Student: An arginine stands out on this target, a YCII-related domain-containing protein from Actinomycetota, because both helices of a 74-residue minibinder reach it.

The target sequence is: MYLVHLSHAGPHWDLARPMEEQTDWLAHASYMDLLVDEGIIVLGGPLDDVRVVLAMEAESEEAVRAVLGRDPWSGTHLRIDRIDPWTIRLDSRHTRADRSNIRS

The starting binder is: NLIKEIEFLERELKLAIFLLNRILEKLENMSPGDPKAEVYLKLAEINIKQIGEISPEAAEKYKKLYEEIKKKFQ

Backbone model:
Amino acid sequence: MYLVHLSHAGPHWDLARPMEEQTDWLAHASYMDLLVDEGIIVLGGPLDDVRVVLAMEAESEEAVRAVLGRDPWSGTHLRIDRIDPWTIRLDSRHTRADRSNIRS
Amino acid sequence: NLIKEIEFLERELKLAIFLLNRILEKLENMSPGDPKAEVYLKLAEINIKQIGEISPEAAEKYKKLYEEIKKKFQ
């Protein structure tokens, strides 16, 4: 698991517009949805108007950079600030998801 | 180091093929009027181009599959 820190930044990021009104928003959102559907992004979201955090399943930091480098927003709207390897010791969401699936 | 460069290109090729297969599956399951279709078509073309920079033979095979799927949206 990797903890990835990103910023809404770059030559095409318009400070006067919310995230959903930025250029190429639909392409970016569709790519992020693809990564969630494939289990590559486990969790993700903004901390504020600038900062984003993703929990990603990947074989290496290089794999994280390769996957995120294919984002339509890569380098123009979104910047990788840090990638931390992360050992998950506690995970109540996996346990709750399993109970929910059983009841559904 | 040549070994590390080969390993890097193999990972890049596998990633591009993996993403392309998932994109094509999404396109196969879309209705022709889906507003996301144009976005996924463009993402597919980007991945085919990236595959072709590493393996022209693989890109040719996937381009044929892509062109067949693309007909649904024309």

How do they meet?

Tutor: That is target Arg70, contacted by binder Glu12, Leu15 and Gln50. The site is mostly helical, with hydrophobic residues such as Leu34 and acidic ones such as Glu38 and Glu62. All structures and binding effects here are model predictions, so experiments could show otherwise.

Student: Is the binder mutation p.Glu5Arg likely to strengthen binding?

Tutor: Yes, likely. Glu5, in helix 1, has no stable partner, whereas arginine forms a salt bridge with target Glu62. Binder Arg11 also gains one with target Glu59, so positive charge seems to suit this acidic patch. The mutant becomes the incumbent, the design on which further mutations are made and judged.

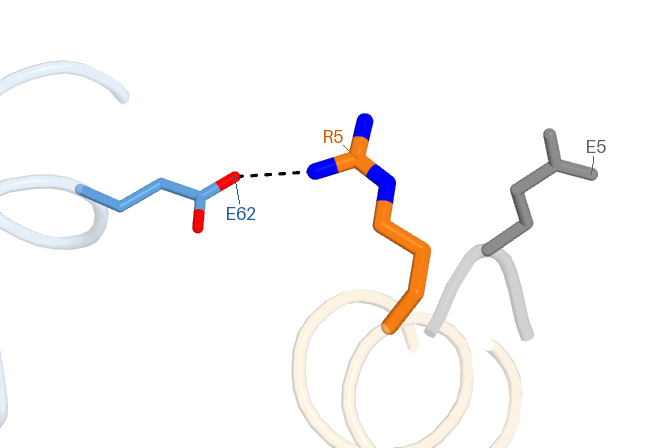
Binder p.Glu5Arg beside target Glu62, with the old side chain gray, the new one orange and the target residue blue. Dashes in these pictures mark polar contacts in a single prediction; only those that persist from model to model count as bonds in the text.

Student: What's the likely effect of p.Asn47Glu?

Tutor: Likely no real change. In helix 2, Asn47 rests against target Arg70, and glutamate makes that a salt bridge. Binder Leu15 and Phe18 gain contacts too, but Arg5 and Phe8 lose theirs around target Glu62, which may cancel the benefit. The incumbent stays.

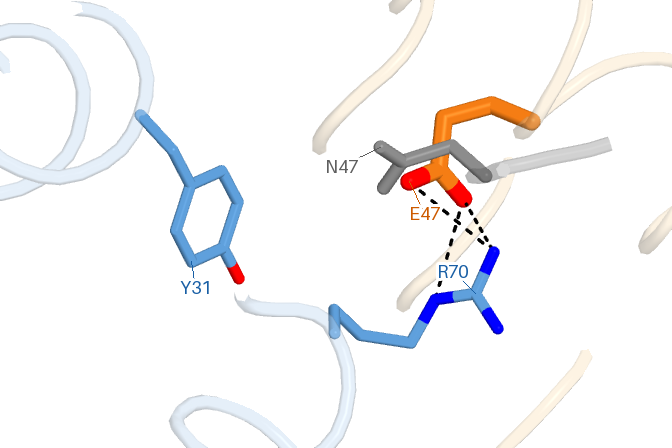
Binder p.Asn47Glu with target Tyr31 and Arg70.

Student: Assume p.Phe8Lys is introduced. Is binding predicted to drop?

Tutor: Yes, predicted to drop sharply. Phe8, in helix 1, lies against target Glu62 and Ala63. The lysine mutant has no reliably predicted binding arrangement, so blaming the lost ring packing is only an inference.

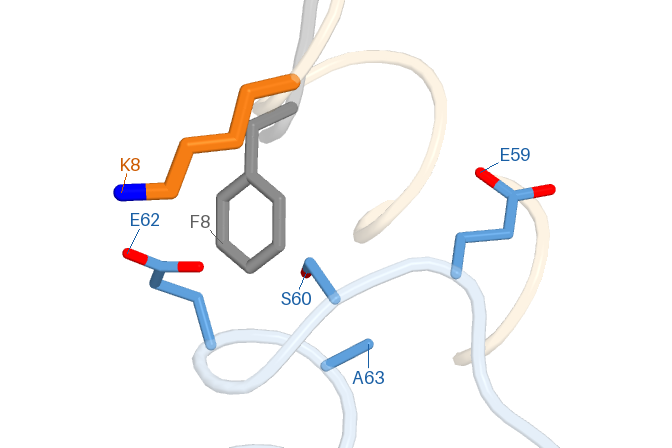
Binder p.Phe8Lys with target Glu59, Ser60, Glu62 and Ala63.

Student: Any binding benefit from p.Ile46Gln?

Tutor: None. It's a predicted liability. Ile46, in helix 2, fits against target Arg70 and Pro72, while glutamine only grazes Pro72. A polar amide is probably a poor match for the proline ring and the arginine's hydrocarbon stem.

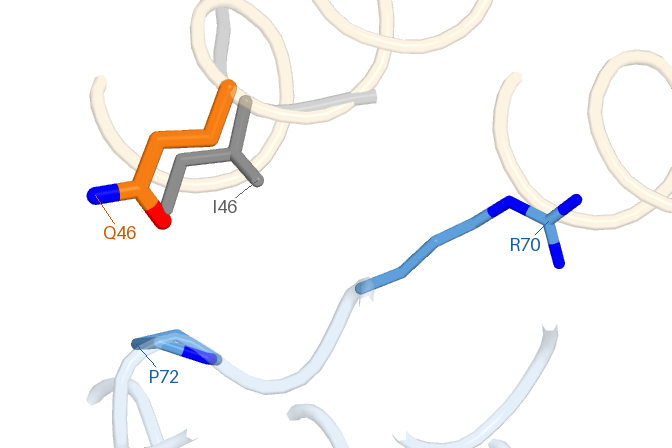
Binder p.Ile46Gln with target Arg70 and Pro72.

Student: Is p.Gln50Tyr likely to strengthen binding?

Tutor: Yes, likely by a large margin. Both side chains lean from helix 2 onto target Arg70, but an aromatic ring offers a broad face that may suit arginine's flat, charged group better. Binder Asn47 also gains a hydrogen bond to that arginine, although some packing is lost elsewhere. The incumbent now carries Arg5 and Tyr50.

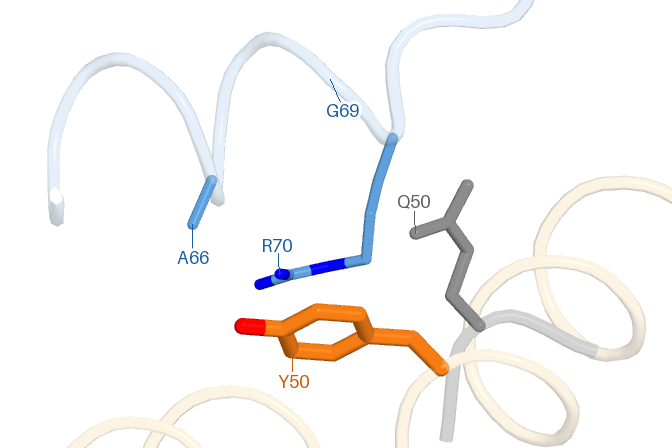
Binder p.Gln50Tyr with target Ala66, Gly69 and Arg70.

Student: What's the likely effect of p.Phe8Met?

Tutor: Likely a loss in binding. Methionine keeps the contact with target Glu62 but misses Ala63. Together with the lysine result, this suggests that a flexible chain cannot replace the ring's shape, even when it is hydrophobic.

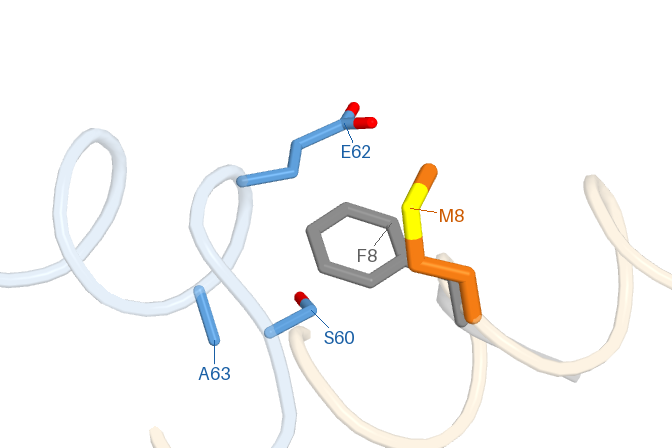
Binder p.Phe8Met with target Ser60, Glu62 and Ala63.

Student: With p.Leu43Met, is binding predicted to drop?

Tutor: Yes, predicted to drop steeply. Leu43, in helix 2, nestles among target Ser30, Tyr31 and Pro72, and methionine loses the proline. Leucine's branched end may be what lets it span the target's helix and loop.

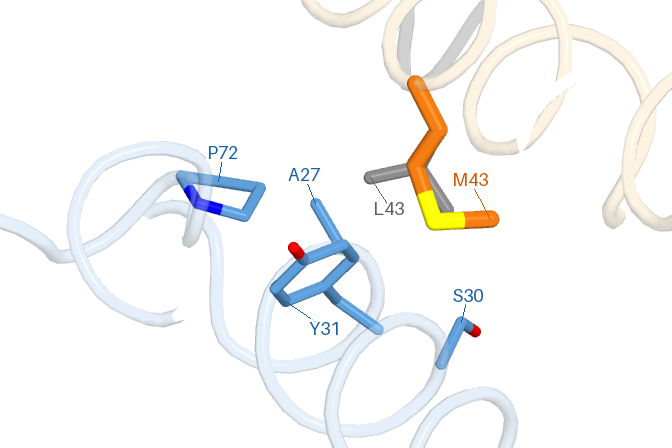
Binder p.Leu43Met with target Ala27, Ser30, Tyr31 and Pro72.

Student: Any binding benefit from p.Val39Leu?

Tutor: None. It's expected to weaken binding. Either residue at this helix 2 position touches target Leu26 and Ala27, so the contacts don't explain the loss. Perhaps the larger leucine fits less comfortably.

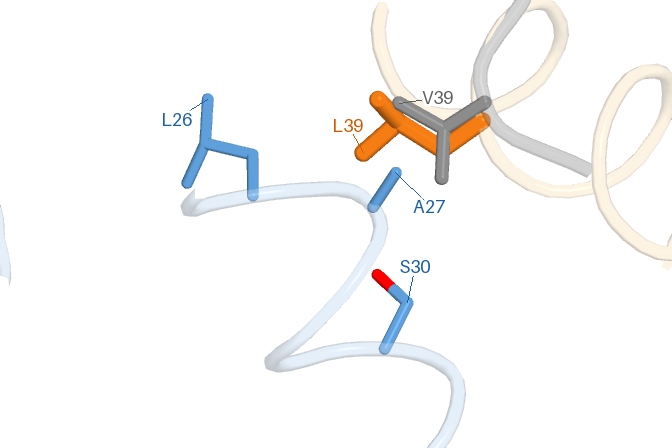
Binder p.Val39Leu with target Leu26, Ala27 and Ser30.

Student: Is p.Ile23Asn likely to strengthen binding?

Tutor: No, it probably weakens it. Ile23, in helix 1, sits against target Leu34, which asparagine hardly reaches. Binder Leu19 also loses touch with target Leu35 and Ile40. A small polar residue appears to loosen the packing across this hydrophobic patch.

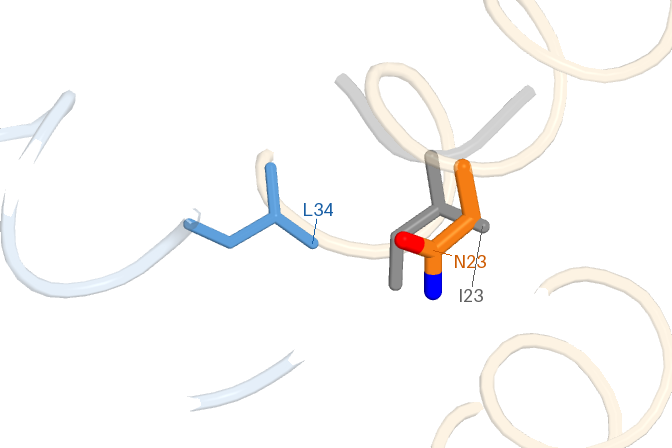
Binder p.Ile23Asn with target Leu34.

Student: What's the likely effect of p.Tyr50Glu?

Tutor: Likely a large loss in binding. Glutamate still lies against target Arg70 but forms no salt bridge, and binder Asn47 loses its hydrogen bond there. An opposite charge nearby is apparently no substitute for the aromatic face.

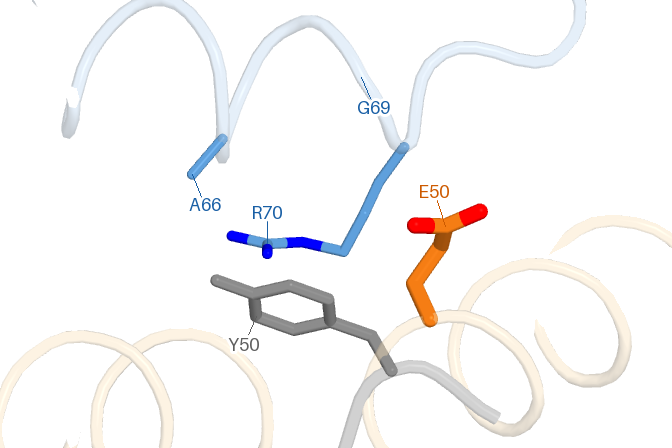
Binder p.Tyr50Glu with target Ala66, Gly69 and Arg70.

Student: Suppose p.Asn47Asp is introduced. Is binding predicted to drop?

Tutor: No, predicted to stay level. The hydrogen bond to target Arg70 becomes a salt bridge. Charged groups pay a price for shedding water, which may offset the added attraction. The incumbent is unchanged.

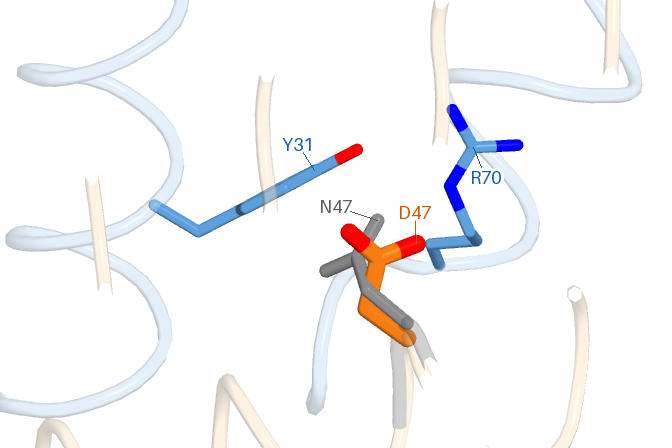
Binder p.Asn47Asp with target Tyr31 and Arg70.

Student: Any binding benefit from p.Asn47Glu on the present incumbent?

Tutor: Yes, a predicted benefit. In place of asparagine's hydrogen bond, glutamate both forms a salt bridge with target Arg70 and packs along it, which the shorter aspartate does not. The same mutation is neutral beside binder Gln50, where it lacks that packing and contacts are lost elsewhere, so Tyr50 may help it settle into place. Glu47 joins Arg5 and Tyr50 in the incumbent.

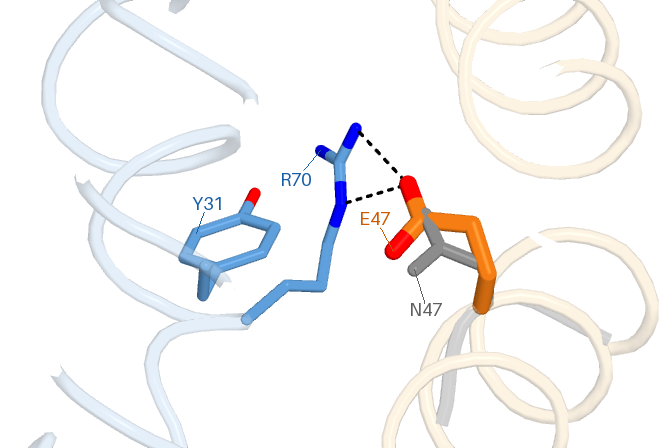
Binder p.Asn47Glu with target Tyr31 and Arg70.

Student: Is p.Arg22Lys likely to strengthen binding?

Tutor: No, it probably weakens it greatly. At this helix 1 position, both residues touch target Glu38 and form a salt bridge with it. The differences lie elsewhere: binder Leu15 and Leu19 gain packing, while Arg5 and Phe8 lose their hold around target Glu62. The helix may sit differently, though the local contacts don't show why.

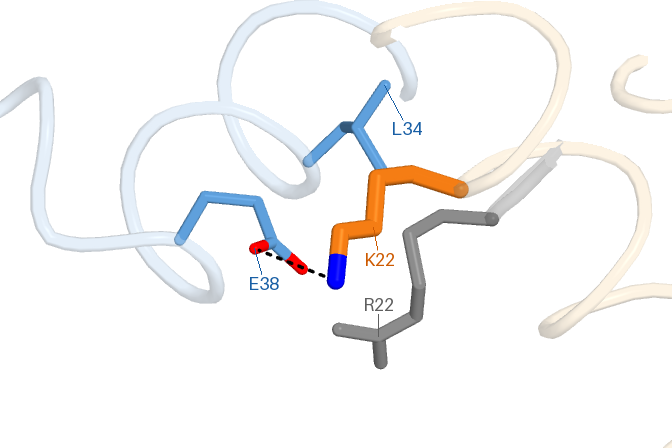
Binder p.Arg22Lys with target Leu34 and Glu38.

Student: What's the likely effect of p.Tyr50Val?

Tutor: Likely a large loss. Valine still touches target Arg70, but binder Ile46 parts from target Pro72, and binder Leu19 from target Ile40. Since glutamine, glutamate and valine all fall well short of tyrosine, its large aromatic side chain seems to matter more than contact alone.

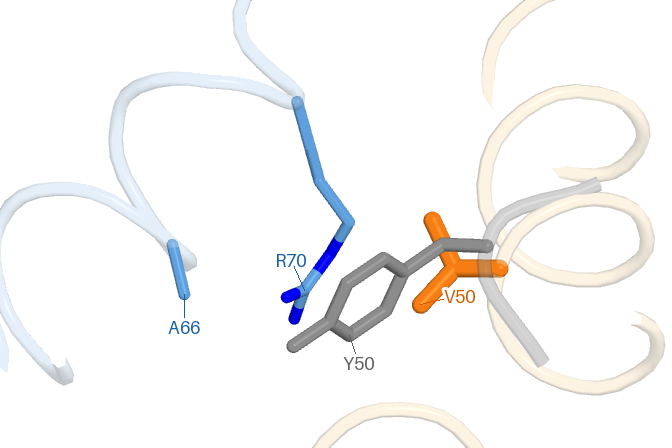
Binder p.Tyr50Val with target Ala66 and Arg70.

Student: Assume p.Ile3Lys is introduced. Is binding predicted to drop?

Tutor: No, predicted to stay level. Near the start of helix 1, neither residue makes a lasting contact with the target, which probably explains the tolerance. The incumbent keeps Ile3.

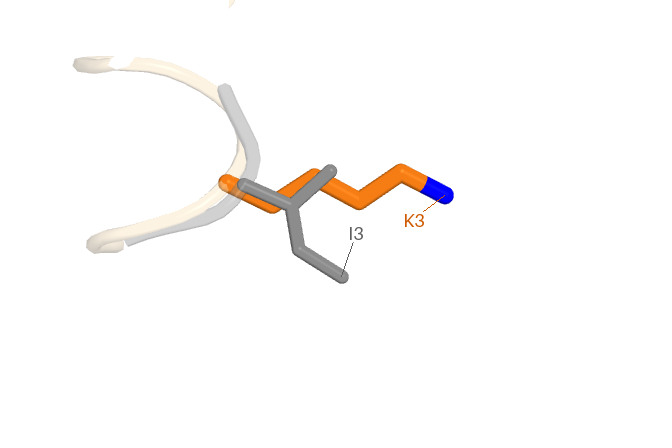
Binder p.Ile3Lys, with no target residue near enough to be drawn.

Student: Any binding benefit from p.Lys42Gln?

Tutor: No predicted benefit, and no harm. Lys42, in helix 2, forms a salt bridge with target Asp24, while glutamine merely brushes target Asp24, Ala27 and Pro72. That bridge seems to add little overall. The incumbent keeps Lys42.

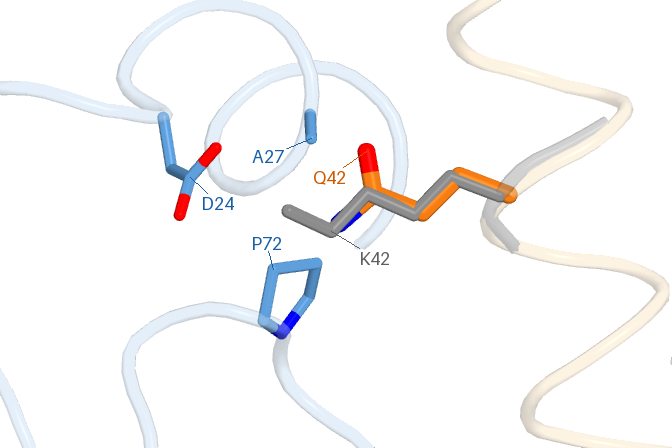
Binder p.Lys42Gln with target Asp24, Ala27 and Pro72.

Student: Which design comes out best overall?

Tutor: The one carrying p.Glu5Arg, p.Asn47Glu and p.Gln50Tyr. It is predicted to bind far better than the starting design, and its interface is modelled with confidence.

Its sequence is: NLIKRIEFLERELKLAIFLLNRILEKLENMSPGDPKAEVYLKLAEIEIKYIGEISPEAAEKYKKLYEEIKKKFQ

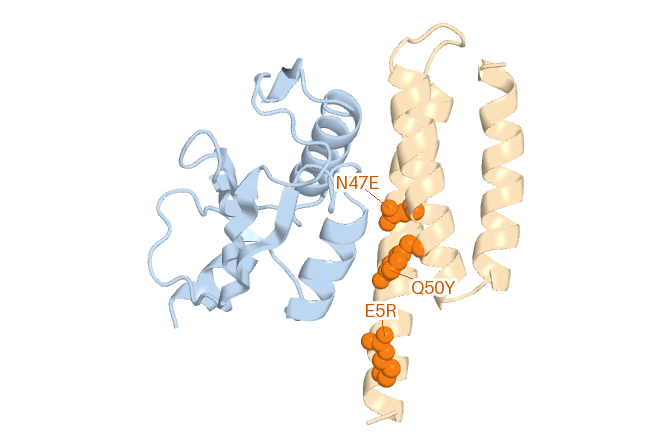
The final complex, with the target pale blue, the binder pale orange and the side chains that differ from the start as orange spheres.

Student: So what does this target want from a binder?

Tutor: The predictions favor surrounding target Arg70 with both packing and charge: an aromatic ring at binder position 50, a glutamate at 47 alongside it, and hydrophobic Ile46, with Glu12 supplying a further salt bridge. For the target's acidic residues they favor arginines, with binder Arg5 facing Glu62 and binder Arg22 facing Glu38.

They also favor closely fitted hydrophobic side chains: binder Phe8 against target Glu62 and Ala63, Ile23 against target Leu34, Val39 against target Leu26 and Ala27, and Leu43 reaching from target Tyr31 to Pro72.

They argue against polar amides at binder positions 23 and 46, and against giving up the rings at 8 and 50. Even conservative swaps are best avoided at 22, 39 and 43, where lysine, leucine and methionine, respectively, all lower predicted binding.